A glutamate stands at the edge of an alanine-rich, largely helical patch on peptidase M24 from Alicyclobacillus. That patch is the target site for a 79-residue helical minibinder.

Target sequence: MQQELASEGLDAVIVTSPANLFYFAGVWLEVGERATALVIRHNADPLWIVHAMFATEAAQSQVQKSLWKDGEQPFDRIAEAIGSGSRFAVDGDWEARHVLSLIAAVRKLSSSAGESPLPVAADSIVSQLRARKDQVELDKLQRASDRADEVVGKLKGAIQTGSTELELAKRLAQLWEDSGSEGMSFPPIVAIGANGAAPHHEPDGTEISSQTATTVIVDTGGFYDRYVSDITRTFVVGEPTDEIREVYDLVLAANLAGIAAAKPGVSLSDVDAAARAVIEAGGYGEYFTHRTGHGVGVSIHEAPFVVAGNEMKLEVGMVMSIEPGIYLPGKFGVRIEDLIVIEEDGARPLNQAPKQLEEVTIRV

Starting binder sequence: MKEEKRKKVKKKEKKIMKKYRDKGYKPNPIEFLVAFGLYLASGMSEERAEEIADALNIKEEDKEKFKKDLRELRDIIKS

Predicted complex (target, then binder):
């Protein structure tokens, strides 16, 4: 961070979101309406201004703390930590009321020295750091993905004719708890048959049919030490129809093509293009309606984004999803998602859960 | 890509797959689909065509024919 501050001509960066606090201070803290700020300074040690009621949680961090109480002025402390006349960036996720209060406190501190600078957003600097994982982060992401593989594998055993989306979603929640995860990293998707044609479908009472081959999209994730997993598998209950087989094989090939294209120096746009070209050549291009993937770390959705027009180049240690899909309105959908890490010689999948059609077919 | 061109591309890909299966090569359909996707996305260069031939284990005696088949696919796409 301090090296990035110097290159950007900044004296300080203020991070405030739970994800950024965890990344820089090692503590995940949600403070509600009260202000909290970690001030990262070019020429001094970081200082965390945090309310005294969170003292026990904050003590888990090695970062120096400045505890404040109701009736005190936390923004004056933040402004003093920044210093008079300083150029600074703020976390873009910070509530506007807090940003405005800090600007007022900085202006008050600088009133005898002239006009104080306005802050800039910290988001590009922070995202560049978080996108490139170190080995400790990669080990946690791998362990999170190993849990996801186990959860999806166990859920397969519960998938049968008559199962409902809601029953399977509840089963997922229990499987994540049994894995030792602190809940799910996002609300799960369980989409049966025609419901799978809606990528954002919320689980309902729809049952797996006993009369026809039925697709079941399962999109789920959890945690290991605040690092996120994200996996999608599509199961087929009954003998796959020719159409299900064709669509499934295209999505699998697109997933594998995106992974195979991903290596250092390749653009995120080119990774998206590799997956998309498979589906377009198969005649289903208009049914692949979203980006190929997104970055994963302490947040479920972070940079880098695997999307057309993103000319950012892949670097070693970047982690992202590869999740092409085909969605046929009124019929069914298929999505296959793995997390990958960029290594010197290409991409390595973090997930090992089976994804060959024969392995995800559940014969009744 | 226009509907007519898309149909021609799909037909050519199937013809290539059948041709090399008939010659005794055994890449499964998924491996061909991945290879075609990578070729199309890379700008359809001779260097990429050589890499794809190697990944599919195309023997040296068939490589020039295979690369010619990929160039014909490229010509359909660029037409």
């Amino acid at each position: 961070m301090q090296q990035e501050l110097a290159s950007e001509g900044l004296d300080a960066v203020i991070v405030t979101s739970p994800a950024n606090l965890f990344y820089f201070a090692g503590v995940w803290l949600e403070v509600g309406e009260r202000a909290t700020a970690l001030v990262i300074r070019h020429n001094a040690d970081p200082l965390w201004i945090v309310h005294a009621m969170f003292a026990t949680e904050a003590a888990q961090s090695q970062v120096q703390k400045s505890l404040w109480k109701d009736g005190e002025q936390p923004f004056d402390r933040i402004a003093e930590a920044i210093g008079s006349g300083s150029r600074f960036a703020v976390d873009g996720d910070w509530e506007a009321r807090h940003v405005l209060s800090l600007i007022a406190a900085v202006r008050k501190l600088s009133s005898s020295a002239g006009e104080s600078p306005l802050p800039v957003a910290a988001d590009s600097i922070v995202s560049q750091l978080r996108a490139r994982k170190d080995q400790v982060e990669l080990d946690k992401l791998q362990r999170a993905s190993d849990r996801a593989d186990e959860v999806v594998g166990k859920l397969k055993g519960a998938i049968q004719t008559g199962s409902t989306e809601l029953e399977l979603a509840k089963r997922l929640a229990q499987l994540w708890e049994d894995s030792g995860s602190e809940g799910m990293s996002f609300p799960p998707i369980v989409a049966i048959g025609a419901n799978g044609a809606a990528p954002h479908h919320e689980p309902d009472g729809t049952e797996i049919s006993s009369q026809t081959a039925t697709t079941v999209i399962v999109d789920t994730g959890g945690f290991y030490d605040r690092y996120v997993s994200d996996i999608t598998r599509t199961f087929v209950v009954g003998e796959p129809t020719d159409e299900i087989r064709e669509v499934y094989d295209l999505v699998l090939a697109a997933n594998l093509a995106g992974i195979a294209a991903a290596k250092p120096g390749v653009s995120l746009s080119d990774v998206d293009a590799a997956a998309r070209a498979v589906i377009e050549a198969g005649g289903y291009g208009e049914y692949f309606t979203h980006r190929t993937g997104h970055g994963v770390g302490v947040s479920i959705h972070e940079a880098p984004f695997v999307v057309a027009g993103n000319e950012m180049k892949l670097e070693v240690g970047m982690v992202m999803s590869i999740e092409p899909g085909i969605y046929l309105p009124g019929k069914f959908g298929v999505r296959i998602e793995d997390l990958i890490v960029i290594e010197e010689d290409g991409a390595r999948p973090l997930n090992q859960a089976p994804k060959q059609l024969e392995e995800v077919t559940i014969r009744v | 890509m226009k509907e007519e061109k898309r149909k021609k591309v799909k037909k050519k890909e199937k013809k290539i797959m059948k041709k090399y299966r008939d010659k005794g090569y055994k890449p499964n359909p998924i491996e061909f689909l991945v290879a075609f996707g990578l070729y199309l996305a890379s700008g359809m260069s001779e260097e990429r065509a050589e890499e794809i031939a190697d990944a599919l284990n195309i023997k040296e005696e068939d490589k020039e024919k295979f690369k010619k088949d990929l160039r014909e696919l490229r010509d359909i796409i660029k037409s």

All structures and effects described here are predicted by a model, and none has been checked in the laboratory.

At the start, binder helix 2 lays Ile30, Leu33, Val34, Leu38 and Ala41 across the patch, while helix 1 offers Arg6 and Lys10 at its rim. Each step makes replacements in the working design, meaning the best binder so far.

## Step 1: Positions 6 and 38

What does R6Y/L38Q do to the starting binder?

Result: It is predicted to bind far more weakly and is discarded. Originally, Arg6 rests on target Gly283, and Leu38 covers target Ala257, Ala260 and Ala261. The variant has no reliable placement. A polar glutamine probably suits those alanines poorly, though the tyrosine may also contribute.

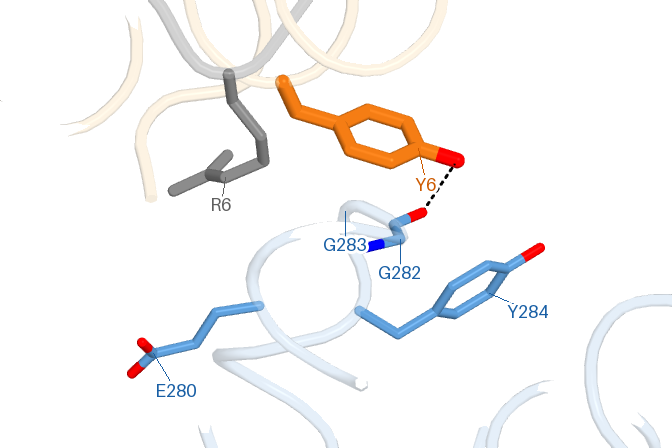
R6Y near target Glu280, Gly283 and Tyr284, with the old side chain gray, the new one orange and target residues blue. Only one of the repeated predictions is pictured each time, with dashes for its possible hydrogen bonds; a bond that most other predictions lack is treated as absent in the text.

## Step 2: Positions 10 and 34

How does the binder fare with K10M/V34W?

Result: The pair is predicted to be strongly deleterious and is dropped. Lys10 forms a salt bridge with target Glu246, and Val34 sits against target Ala253, Leu256 and Ala257. The new contacts are uncertain, but methionine cannot pair charges, and tryptophan is plausibly too bulky so close to the target helix.

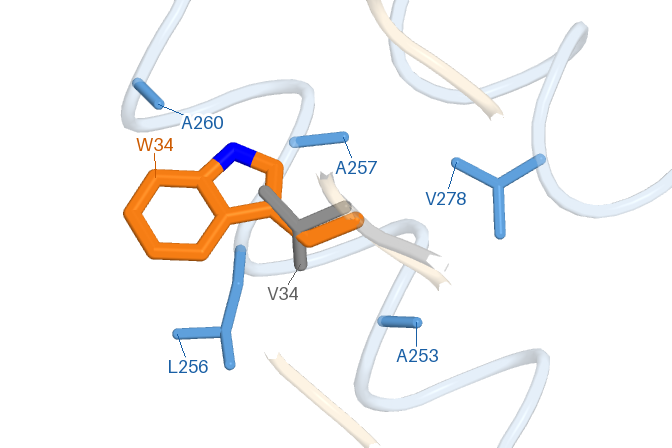
V34W with target Ala253, Leu256, Ala257, Ala260 and Val278.

## Step 3: Positions 13 and 41

What follows from E13M/A41K?

Result: Binding is predicted to be weaker, so the starting binder stays. Glu13, on helix 1, only grazes target Ala281, whereas Ala41 fits against target Ala273 and Ala274. No dependable arrangement emerges for the variant, perhaps because a long, charged lysine cannot fit where a methyl group does.

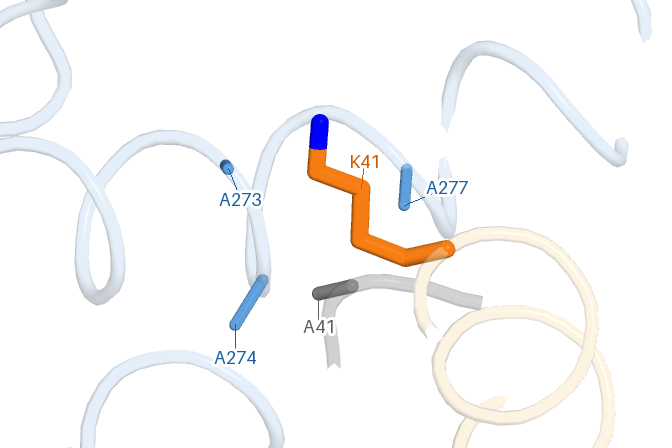
A41K beside target Ala273, Ala274 and Ala277.

## Step 4: Positions 13 and 48

What is the effect of E13Q/R48E?

Result: This variant is predicted to bind more tightly and becomes the working design. Gln13 brushes target Ala281 just as the glutamate does. Arg48, on helix 3, lies near the similarly charged target Lys263, while Glu48 has no lasting contact. Relief of that repulsion is a reasonable explanation, although the two replacements are not tested separately.

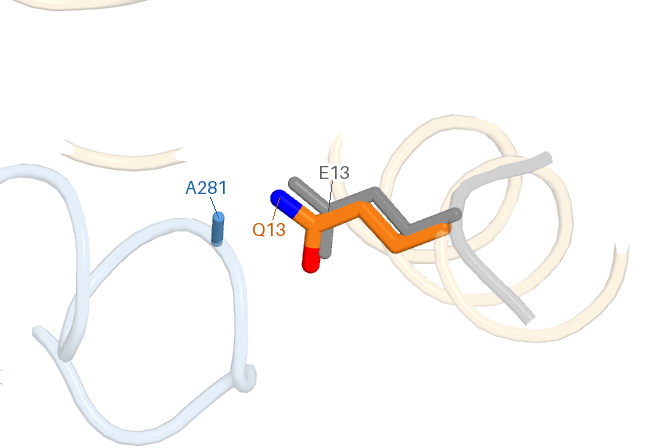
E13Q next to target Ala281.

## Step 5: Positions 6 and 10

How do two small hydroxyl side chains, R6S/K10T, perform?

Result: They are predicted to be highly deleterious and are not kept. In the working design, Arg6 meets target Gly283, and Lys10 both pairs with target Glu246 and lies against target Gly282, hydrogen bonding to its backbone. The variant cannot be placed with confidence. Threonine, short and uncharged, is unlikely to span those two partners.

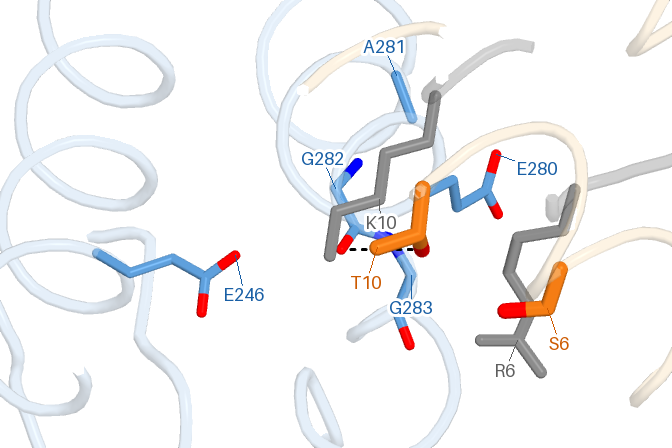
R6S/K10T with target Glu246, Gly282 and Gly283.

## Step 6: Positions 30 and 41

What happens when I30H/A41Y puts rings on helix 2?

Result: The model predicts much weaker binding, leaving the working design unchanged. Ile30 contacts target Asp249, Leu252 and Ala253, and Ala41 faces target Ala273 and Ala274. Without a trustworthy structure for the variant, the reasons are guesses: histidine may fit the first spot poorly, and tyrosine may crowd the second.

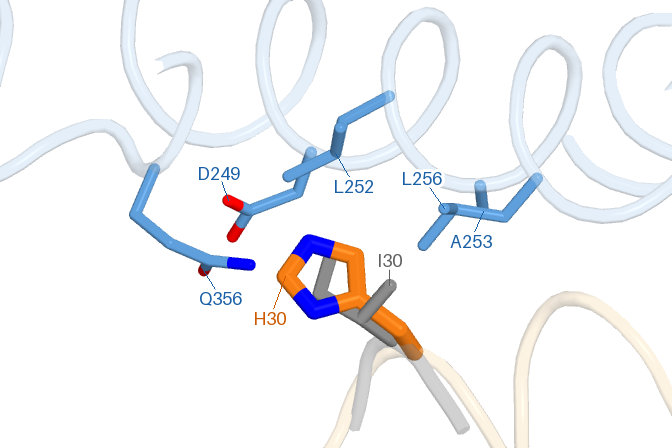
I30H among target Asp249, Leu252, Ala253, Leu256 and Gln356.

## Step 7: Positions 30 and 34

Where does I30V/V34N lead?

Result: This pair is predicted to bind far more weakly and is set aside. Valine shortens the side chain facing target Asp249, Leu252 and Ala253. Asparagine brings an amide to the nonpolar target residues Ala253, Leu256 and Ala257, where it may lose water without gaining hydrogen bonds. The variant's own contacts remain unresolved.

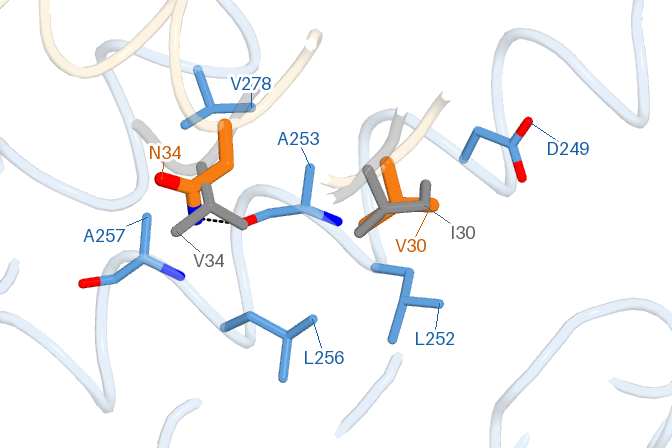
I30V/V34N with target Asp249, Leu252, Ala253, Leu256 and Ala257.

## Step 8: Positions 6 and 10

What do two tyrosines, R6Y/K10Y, do at the rim?

Result: Their predicted effect is strongly deleterious, and neither is retained. Tyr6 extends the contact with target Gly283 to Glu280 and Gly285. Tyr10 still lies against target Gly282 but loses the hydrogen bond to its backbone, and trades the salt bridge with target Glu246 for a hydrogen bond. Broader contact apparently does not make up for the lysine's interactions.

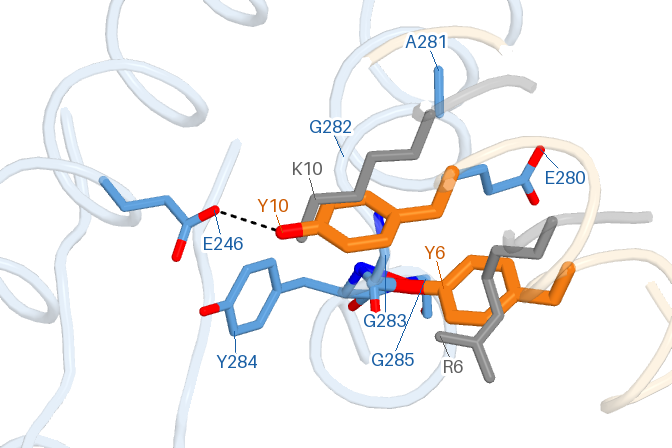
R6Y/K10Y with target Glu246, Glu280, Gly282, Gly283 and Gly285.

## Step 9: Positions 10 and 13

How does K10F/Q13H compare with the working design?

Result: It is predicted to bind much more weakly and goes no further. Its position on the target is unclear. Gln13 has only a glancing contact with target Ala281 to lose, so suspicion falls on phenylalanine, which can neither pair with target Glu246 nor hydrogen bond to Gly282 through its side chain.

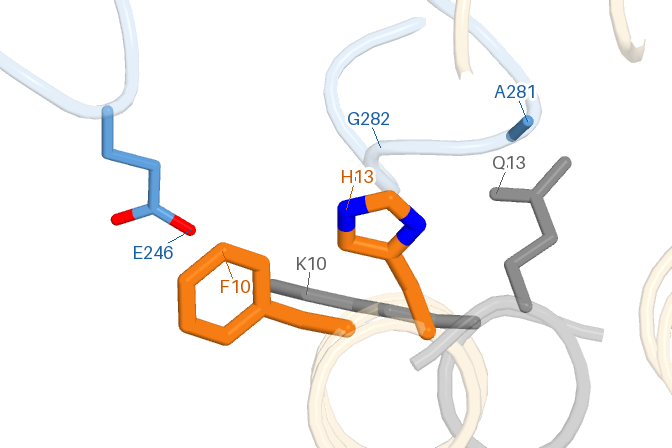
K10F/Q13H near target Glu246, Ala281 and Gly282.

## Step 10: Positions 45 and 69

What comes of S45A/D69E, in a binder loop and helix 4?

Result: The combination is predicted to be deleterious and is left behind. Neither position holds a contact with the target, before or after. Elsewhere, binder Met1, Arg6 and Lys10 gain packing against target Gly283, Tyr284 and Glu246 respectively, while Leu38 loses target Ala261. These mixed shifts do not clearly explain the outcome.

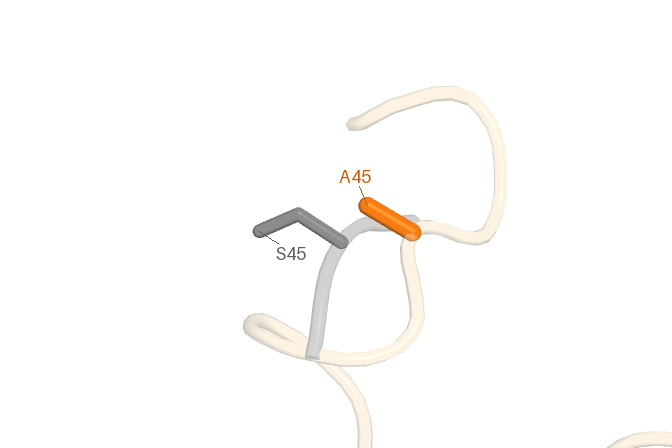
S45A, with no target residue near enough to draw.

## Step 11: Positions 6 and 41

How does the binder respond to R6F/A41E?

Result: Far weaker binding is predicted, so the working design stands. Phenylalanine replaces the arginine beside target Gly283, and glutamate replaces the methyl group against target Ala273 and Ala274. No convincing complex is found. Like lysine and tyrosine, glutamate may be too large for position 41, though each comes with a second replacement.

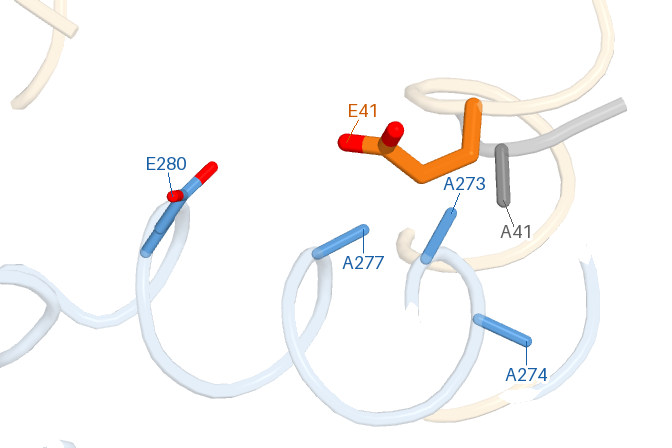
A41E, overlaid on the working design's pose, with target Ala273, Ala274, Ala277 and Glu280.

## Step 12: Positions 21 and 30

What difference does R21K/I30V make?

Result: The pair is predicted to be beneficial and is carried forward. Position 21, on helix 1, has no persistent target contact with either side chain. Val30 keeps the isoleucine's partners, target Asp249, Leu252 and Ala253. Binder Leu33 gains target Asp249, while Ala41 loses target Ala273. The contacts leave the gain unexplained, but the tolerance for valine suggests that V34N is the main problem in step 7.

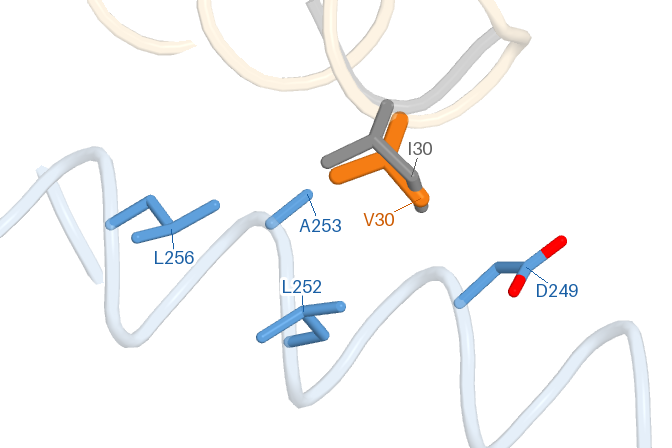
I30V against target Asp249, Leu252, Ala253 and Leu256.

## Step 13: Positions 6 and 34

What happens with the shorter side chains of R6T/V34A?

Result: The binder is predicted to bind more tightly, and both replacements are kept. By now Arg6 only skims target Glu280 and Ala281, and Thr6 lightly touches these and Gly283. Ala34 retains target Ala253 and Ala257 but gives up Leu256. Binder Ala41 regains target Ala273, while Leu33 loses target Asp249 and Ala253. Alanine may let helix 2 settle more comfortably, but neither replacement can be credited alone.

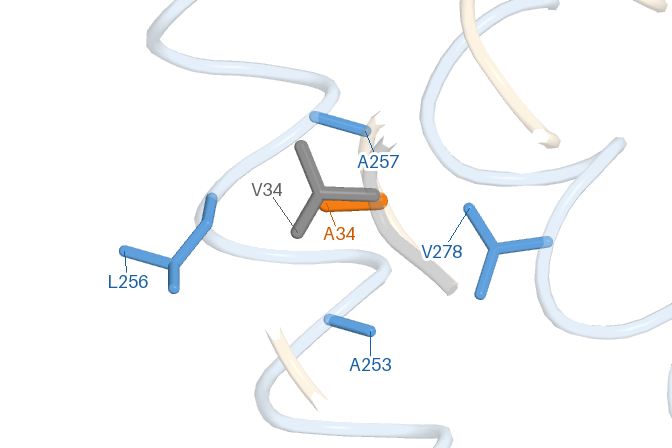
V34A facing target Ala253, Leu256, Ala257 and Val278.

## What the target wants

The best design overall carries R6T/E13Q/R21K/I30V/V34A/R48E. It is predicted to bind far more tightly than the starting binder, with a confidently modelled interface.

Final binder sequence: MKEEKTKKVKKKQKKIMKKYKDKGYKPNPVEFLAAFGLYLASGMSEEEAEEIADALNIKEEDKEKFKKDLRELRDIIKS

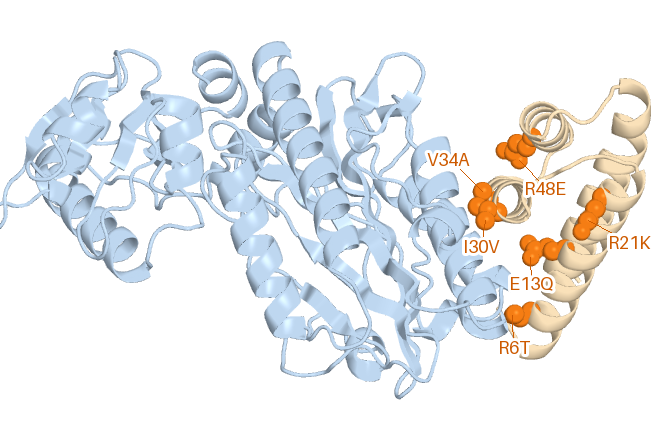
The final complex, with the target pale blue, the binder pale orange and side chains that differ from the start as orange spheres.

The predictions favor a compact, nonpolar face on binder helix 2. Val30 meets target Asp249, Leu252 and Ala253, Leu33 meets target Leu250, and Leu38 covers target Ala257 and Ala261. Small side chains suit the remaining spots, with Ala34 against target Ala253 and Ala257, and Ala41 against target Ala273 and Ala274.

At the rim, they favor binder Lys10, which links target Glu246 to the backbone of Gly282, while binder Val9 rests on target Ala281. Position 6 does not appear to need arginine.

Because every replacement comes in a pair, the warnings are inferences. The predictions argue against removing the binder's Lys10, placing bulky or polar side chains at 34 or 41, making 30 or 38 polar, or leaving a positive charge at 48 near target Lys263.